# Editing an antibody against a RelE/ParE family toxin

The target is a RelE/ParE family toxin from a type II toxin-antitoxin system in Longimicrobium sp., possibly just one domain of the protein.

Target sequence: MARGLIWTDPVLEDIEELASTLERYSSAYSVTVVRALRKQAERLPLFPFSGRIVPEWGNPAYREVIVFRRYRLIYRLEPEVVIIETVQDTRIPLPGWH

Starting antibody Fv: VH: EVQLQQSGPELVKPGASVKMSCKASGYRLEFYFMHWVKQKPGQGLEWIGYIFTLLELIKYNEKFKGKATLTSDKSSSTAYMELSSLTSEDSAVYYCARDKTMKYWGQGTLVTVSA VL: DIVMTQSPATLSVTPGDRVSLSCRASQSGDNFVHWYRQKSHESPRLLIKYDTTLLSGIPSRFSGSGSGSDFTLSINSVEPEDVGVYYCQNPDPYPRTFGSGTKLEIK

The site is mostly helical. An acidic stretch runs from Asp9 to Glu23, while Trp7, Leu12, Ile15, Val31 and Val34 provide nonpolar surface and Arg35 and Arg38 add positive charge.

The antibody's heavy and light chains are marked H: and L:, and residues without a prefix belong to the target. Numbering is sequential along each chain. All structures and effects here come from modelling, with no experimental test.

## CDR-H3 and the acidic stretch

The first candidate is H:p.Lys100Asn, in CDR-H3, and its predicted effect is negative. H:Lys100 packs against Glu13 and Glu16 and forms a salt bridge with Glu17. Asparagine trades that bridge for hydrogen bonds to Asp9, and the shifted pose costs H:Tyr32 and H:Tyr50 their hydrogen bonds. A short, neutral side chain seems less suited to this acidic surface.

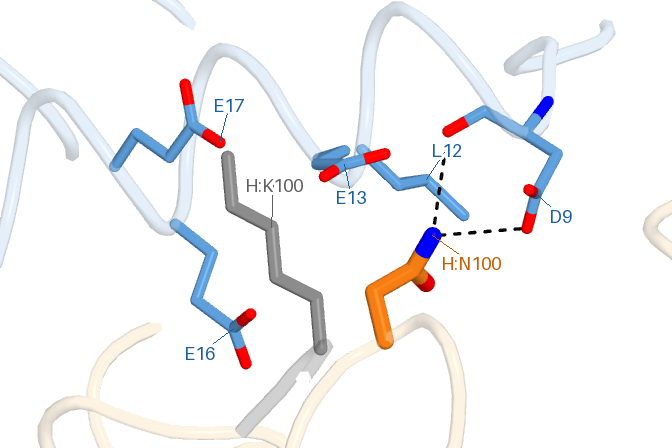
H:p.Lys100Asn near Asp9, Glu13, Glu16 and Glu17, with the old side chain gray, the new one orange and target residues blue. The close-ups each come from a single predicted structure, whose polar contacts are dashed; a bond that most other predictions lack is treated as absent in the text.

Pairing H:p.Arg28Thr in CDR-H1 with H:p.Lys100Gln is predicted to destabilize the complex. Threonine removes a positive charge near Arg35, but gives up packing on Val31 and only grazes Glu23. Glutamine, like asparagine, bonds to Asp9 and loses Glu17, and the same tyrosine hydrogen bonds disappear as the pose moves.

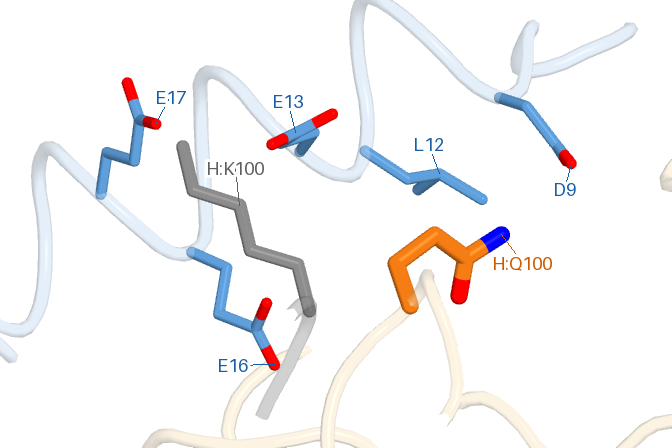
H:p.Lys100Gln among Asp9, Leu12, Glu13, Glu16 and Glu17.

## CDR-H2 and its mixed surroundings

H:p.Phe52Leu and H:p.Asp99Ser together have a strongly negative predicted effect. In CDR-H2, H:Phe52 covers Leu12 and Ile15, while H:Asp99 in CDR-H3 sits near the like charge of Glu16. Losing the ring may outweigh any relief from repulsion, but the candidate has no reliable pose and the edits cannot be judged separately.

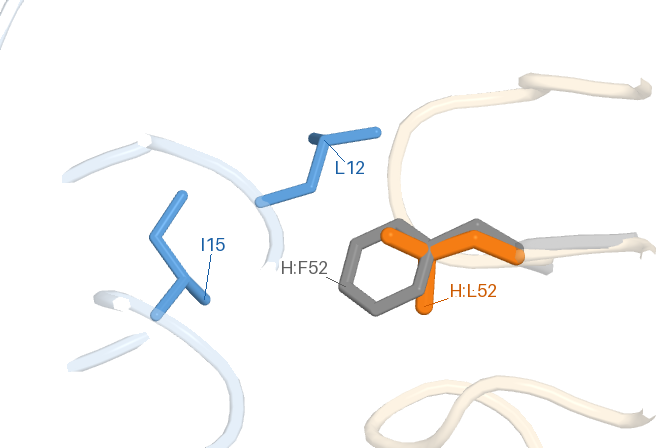
H:p.Phe52Leu beside Leu12 and Ile15, overlaid on the earlier design's pose.

With H:p.Lys59Gly, the complex is predicted to be greatly destabilized. This CDR-H2 lysine forms a salt bridge with Asp9. Glycine cannot replace it and also makes the backbone more flexible, either of which could explain why the model cannot place the antibody with confidence.

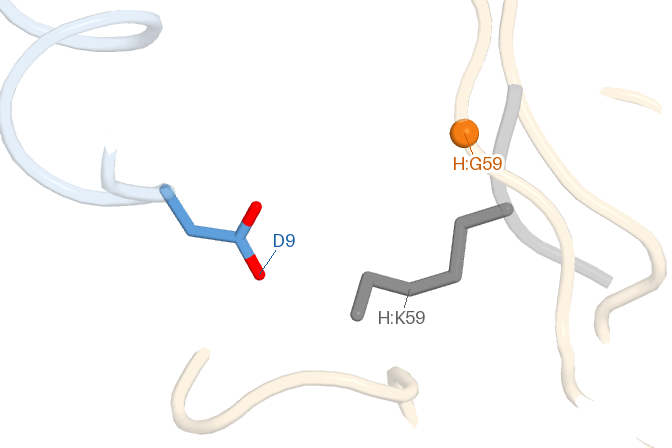
H:p.Lys59Gly next to Asp9.

For H:p.Leu54Asp, the predicted effect is strongly negative. The CDR-H2 leucine rests on Val34, and a backbone hydrogen bond links it to Arg38. Aspartate might seem a natural partner for arginine, yet no trustworthy pose emerges. Holding a charge beside nonpolar Val34 may be too costly.

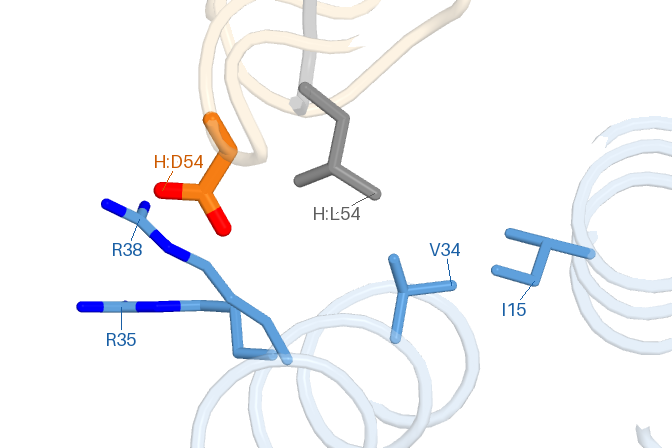
H:p.Leu54Asp near Ile15, Val34, Arg35 and Arg38.

One position along, H:p.Leu55Asn is predicted to destabilize the complex severely. H:Leu55 packs against Trp7 and Arg38. Asparagine is similar in size but polar, so it probably makes a poor neighbor for the tryptophan ring, though its actual placement is uncertain.

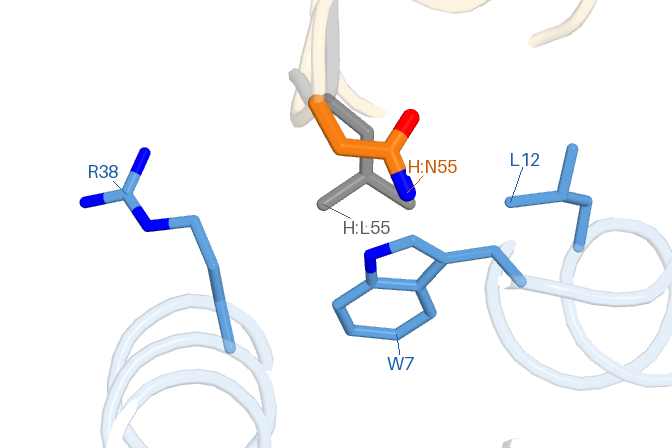
H:p.Leu55Asn with Trp7, Leu12 and Arg38.

## Around the aromatics of CDR-H1

The predicted effect of H:p.Phe33Ile is negative. H:Phe33 in CDR-H1 spans Leu12, Glu13 and Glu16, whereas isoleucine misses Glu13. Some packing appears elsewhere, but H:Tyr32, H:Tyr50 and H:Leu54 lose hydrogen bonds. The flat ring may help keep the surrounding contacts aligned.

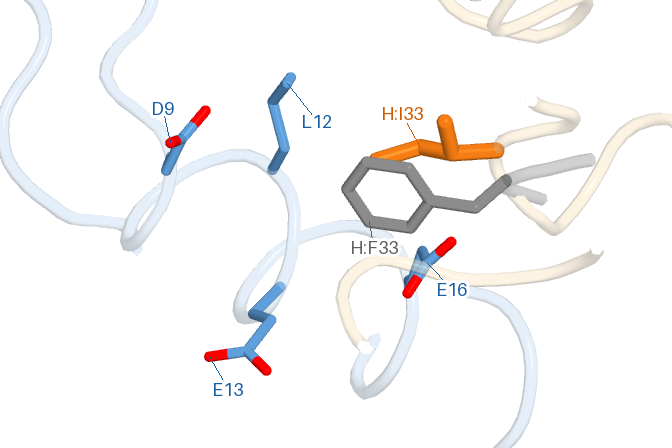
H:p.Phe33Ile among Asp9, Leu12, Glu13 and Glu16.

Back in CDR-H2, H:p.Leu54Arg has a large negative predicted effect. It replaces the leucine on Val34 with a long, positive side chain near Arg35 and Arg38, and the binding mode becomes unclear. Together with the aspartate result, this suggests that neither charge suits the position.

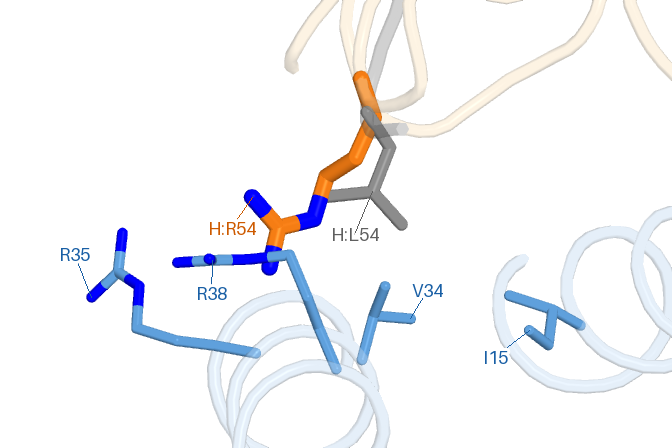
H:p.Leu54Arg near Ile15, Val34, Arg35 and Arg38.

H:p.Tyr32Asn is predicted to destabilize the complex sharply. The CDR-H1 tyrosine lies against Glu16 and Ser20 and hydrogen-bonds to Glu23. Asparagine is probably too short to do both jobs, although there is no dependable pose to confirm this.

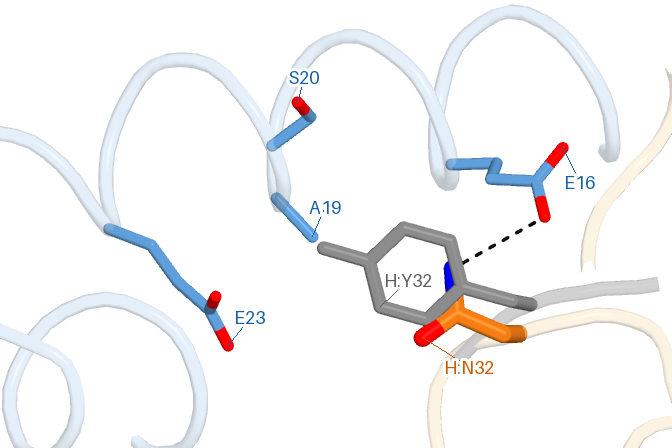
H:p.Tyr32Asn beside Glu16, Ala19, Ser20 and Glu23.

The next candidate combines H:p.Phe33Trp with H:p.Lys59Asn, and the predicted effect is strongly negative. It enlarges the ring over Leu12, Glu13 and Glu16 and removes the charge that pairs with Asp9. The model settles on no convincing arrangement, and either edit could be responsible.

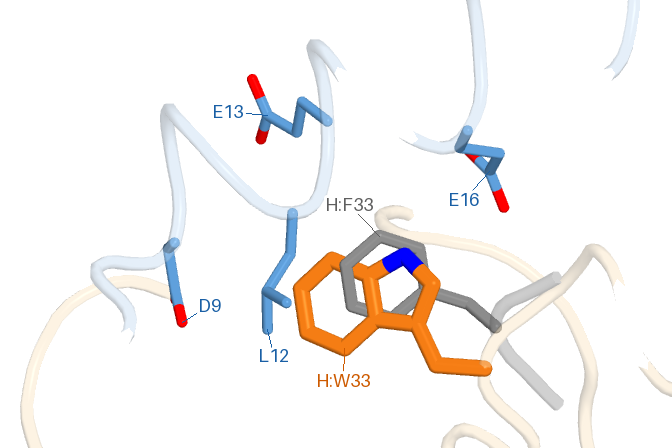
H:p.Phe33Trp with Asp9, Leu12, Glu13 and Glu16.

Together, H:p.Phe31Tyr and H:p.Phe33Tyr are predicted to destabilize the complex greatly. H:Phe31, also in CDR-H1, sits on Ala19, Val31 and Val34, a nonpolar patch where an added hydroxyl may lack a partner. The other hydroxyl joins the ring beside the glutamates. With the pose unresolved, the share of each edit is unknown.

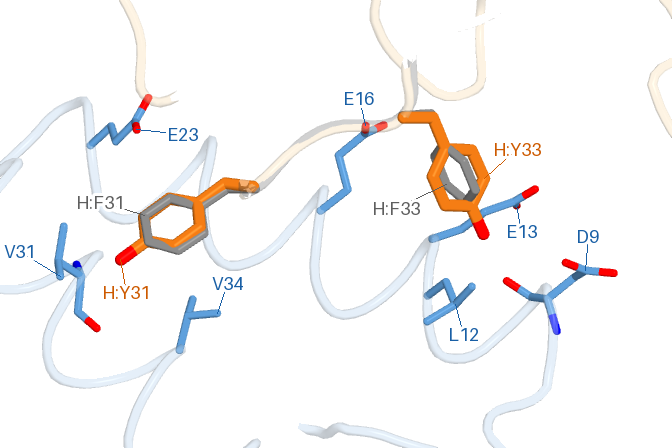
H:p.Phe31Tyr and H:p.Phe33Tyr overlaid on the earlier design's pose, near Leu12, Glu16, Val31 and Val34.

On its own, H:p.Phe33Trp has a strongly negative predicted effect. Again the antibody cannot be placed reliably, so tryptophan is enough to cause this even with H:Lys59 intact. Its double ring is probably too bulky for the space that phenylalanine fills against Leu12, Glu13 and Glu16.

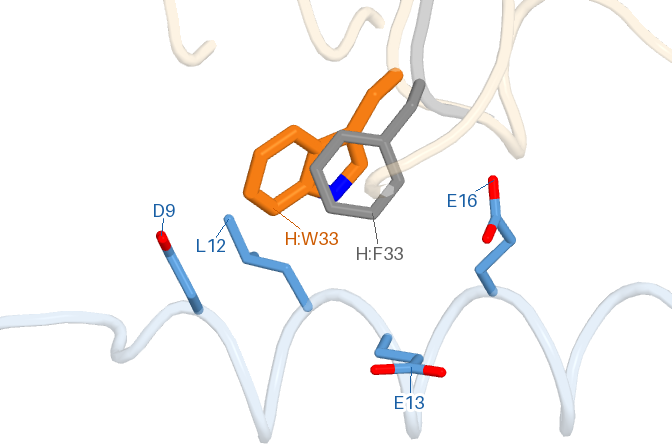
H:p.Phe33Trp alone, among Asp9, Leu12, Glu13 and Glu16.

## Beside the charges at either end of the site

A candidate with H:p.Arg28Leu and H:p.Lys100Arg is predicted to destabilize the complex. Leucine packs on Glu23 instead of Val31. Arginine keeps lysine's charge and the backbone hydrogen bond to Glu16, but lies against Asp9 and Glu13 without bridging to Glu17. Every replacement for H:Lys100 has lost that bridge, which suggests that geometry matters along with charge.

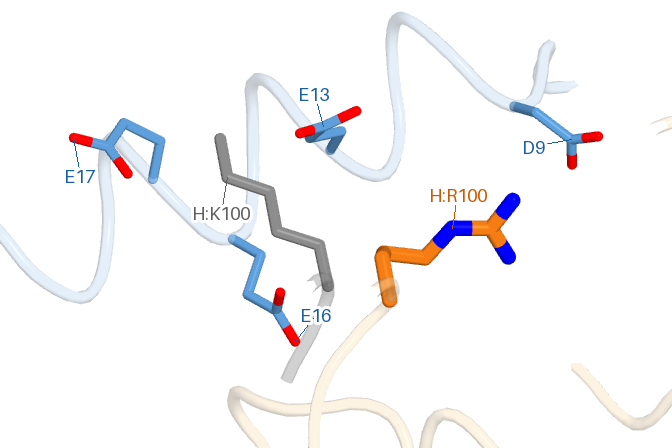
H:p.Lys100Arg near Asp9, Glu13, Glu16 and Glu17.

For H:p.Leu55Glu, the predicted effect is again large and negative. Glutamate could in principle pair with Arg38, but it takes away the nonpolar side chain lying on Trp7, and no credible pose results. As with asparagine, polarity seems unwelcome here.

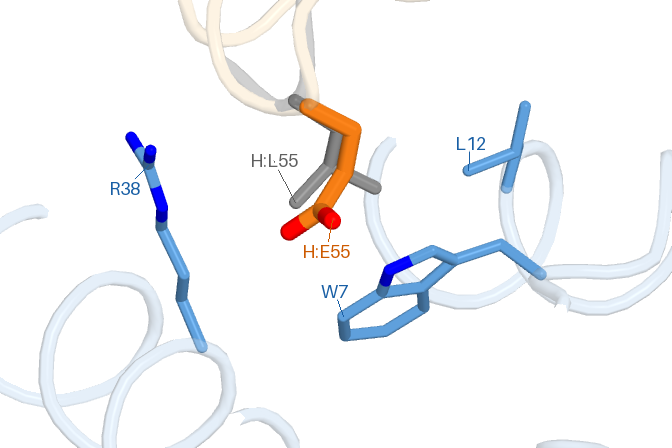
H:p.Leu55Glu overlaid on the earlier design's pose, with Trp7, Leu12 and Arg38.

## The valine patch and its neighbors

The pair H:p.Phe31Leu and H:p.Leu54Ser is predicted to stabilize the complex substantially. H:Leu31 keeps the contacts with Ala19, Val31 and Val34 and adds Ser30. H:Ser54 lets go of Val34 but retains the backbone hydrogen bond to Arg38. Elsewhere, H:Glu30 gains packing on Val31 and H:Phe52 on Glu16.

Both old side chains touched Val34, so smaller, uncharged ones may let the loops settle more closely, though neither edit is tested alone. This becomes the best design so far, and both edits carry forward.

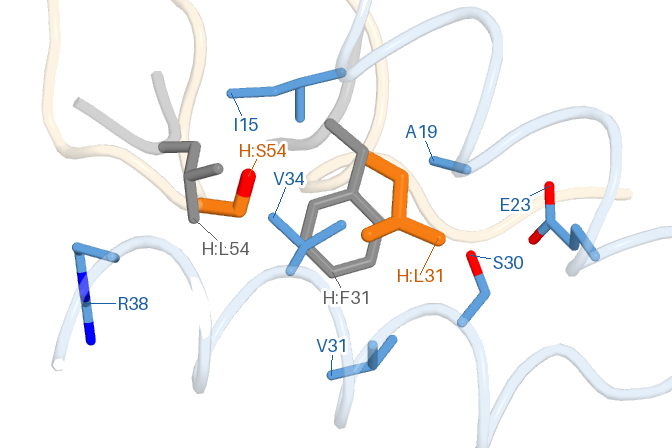
H:p.Phe31Leu and H:p.Leu54Ser around Ala19, Ser30, Val31, Val34 and Arg38.

On that new background, H:p.Phe33Tyr with H:p.Glu56Tyr has a negative predicted effect. H:Tyr33 keeps phenylalanine's contacts and adds a hydrogen bond to the Asp9 backbone. In CDR-H2, however, H:Tyr56 merely packs on Arg38 where glutamate formed a salt bridge, and the bridge from L:Arg96 to Glu13 also disappears. Those losses plausibly outweigh the new bond.

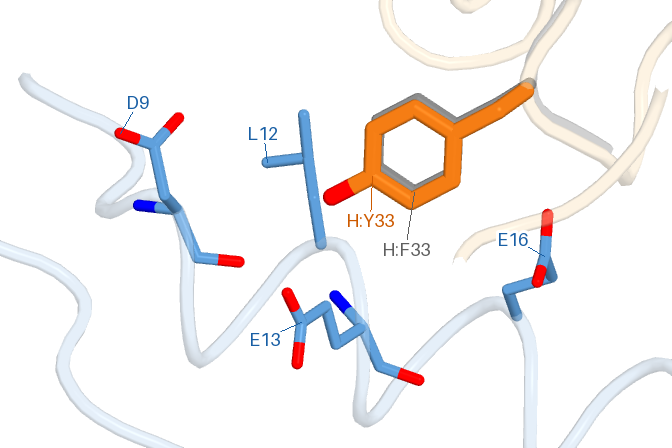
H:p.Phe33Tyr among Asp9, Leu12, Glu13 and Glu16.

H:p.Leu31Pro and H:p.Leu55Pro together are predicted to destabilize the complex heavily. H:Pro31 keeps only Val34 among leucine's partners, and H:Pro55 touches Trp7 but no longer Arg38. The pose shifts, breaking the H:Glu30 salt bridge to Arg35 and the backbone hydrogen bond between H:Arg28 and Glu23. Proline's short reach and rigid backbone are likely causes.

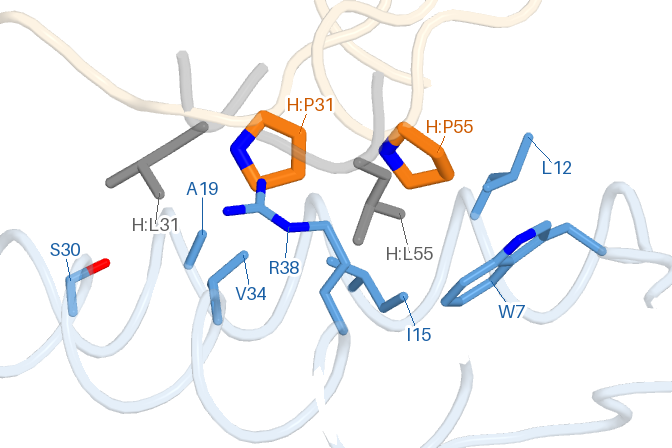
H:p.Leu31Pro and H:p.Leu55Pro near Trp7, Ala19, Ser30, Val34 and Arg38.

With H:p.Leu57Ile in CDR-H2, the predicted effect is positive. Both side chains pack on Trp7 and Leu12, so the contacts do not explain the gain, though isoleucine's different branching may fit better. The edit is kept in the best design so far.

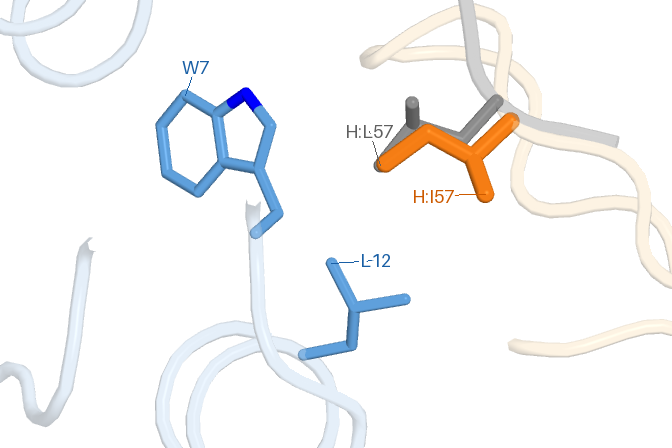
H:p.Leu57Ile against Trp7 and Leu12.

## What this target wants from a binder

The best design overall carries H:p.Phe31Leu, H:p.Leu54Ser and H:p.Leu57Ile. It is predicted to form a much more stable complex than the starting antibody, with a confidently modelled interface.

Final sequence: VH: EVQLQQSGPELVKPGASVKMSCKASGYRLELYFMHWVKQKPGQGLEWIGYIFTSLEIIKYNEKFKGKATLTSDKSSSTAYMELSSLTSEDSAVYYCARDKTMKYWGQGTLVTVSA VL: DIVMTQSPATLSVTPGDRVSLSCRASQSGDNFVHWYRQKSHESPRLLIKYDTTLLSGIPSRFSGSGSGSDFTLSINSVEPEDVGVYYCQNPDPYPRTFGSGTKLEIK

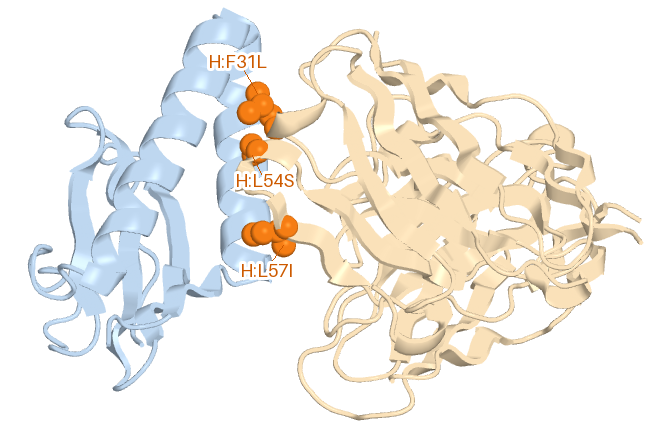
The final complex, with the target pale blue, the binder pale orange and side chains that differ from the start as orange spheres.

The predictions favor closely fitted nonpolar side chains, mostly from CDR-H1 and CDR-H2. H:Leu31 covers the valine patch, H:Phe33 and H:Phe52 cover Leu12 and its neighbors, and H:Leu55 and H:Ile57 meet Trp7. H:Tyr32 supplies both a ring and a hydroxyl that reaches Glu23. At heavy-chain position 54, small, neutral serine is favored, at least alongside H:Leu31.

Around this packing, the favored design matches the target's charges. H:Lys59, H:Lys100 and L:Arg96 pair with Asp9, Glu17 and Glu13, while H:Glu30 and H:Glu56 pair with Arg35 and Arg38.

In the heavy chain, the predictions argue against either charge at position 54, polar side chains at 55, tryptophan or isoleucine at 33, and prolines at 31 and 55 together. They also favor keeping both lysines, since every candidate that gives up one of their salt bridges fares worse, even when it gains hydrogen bonds.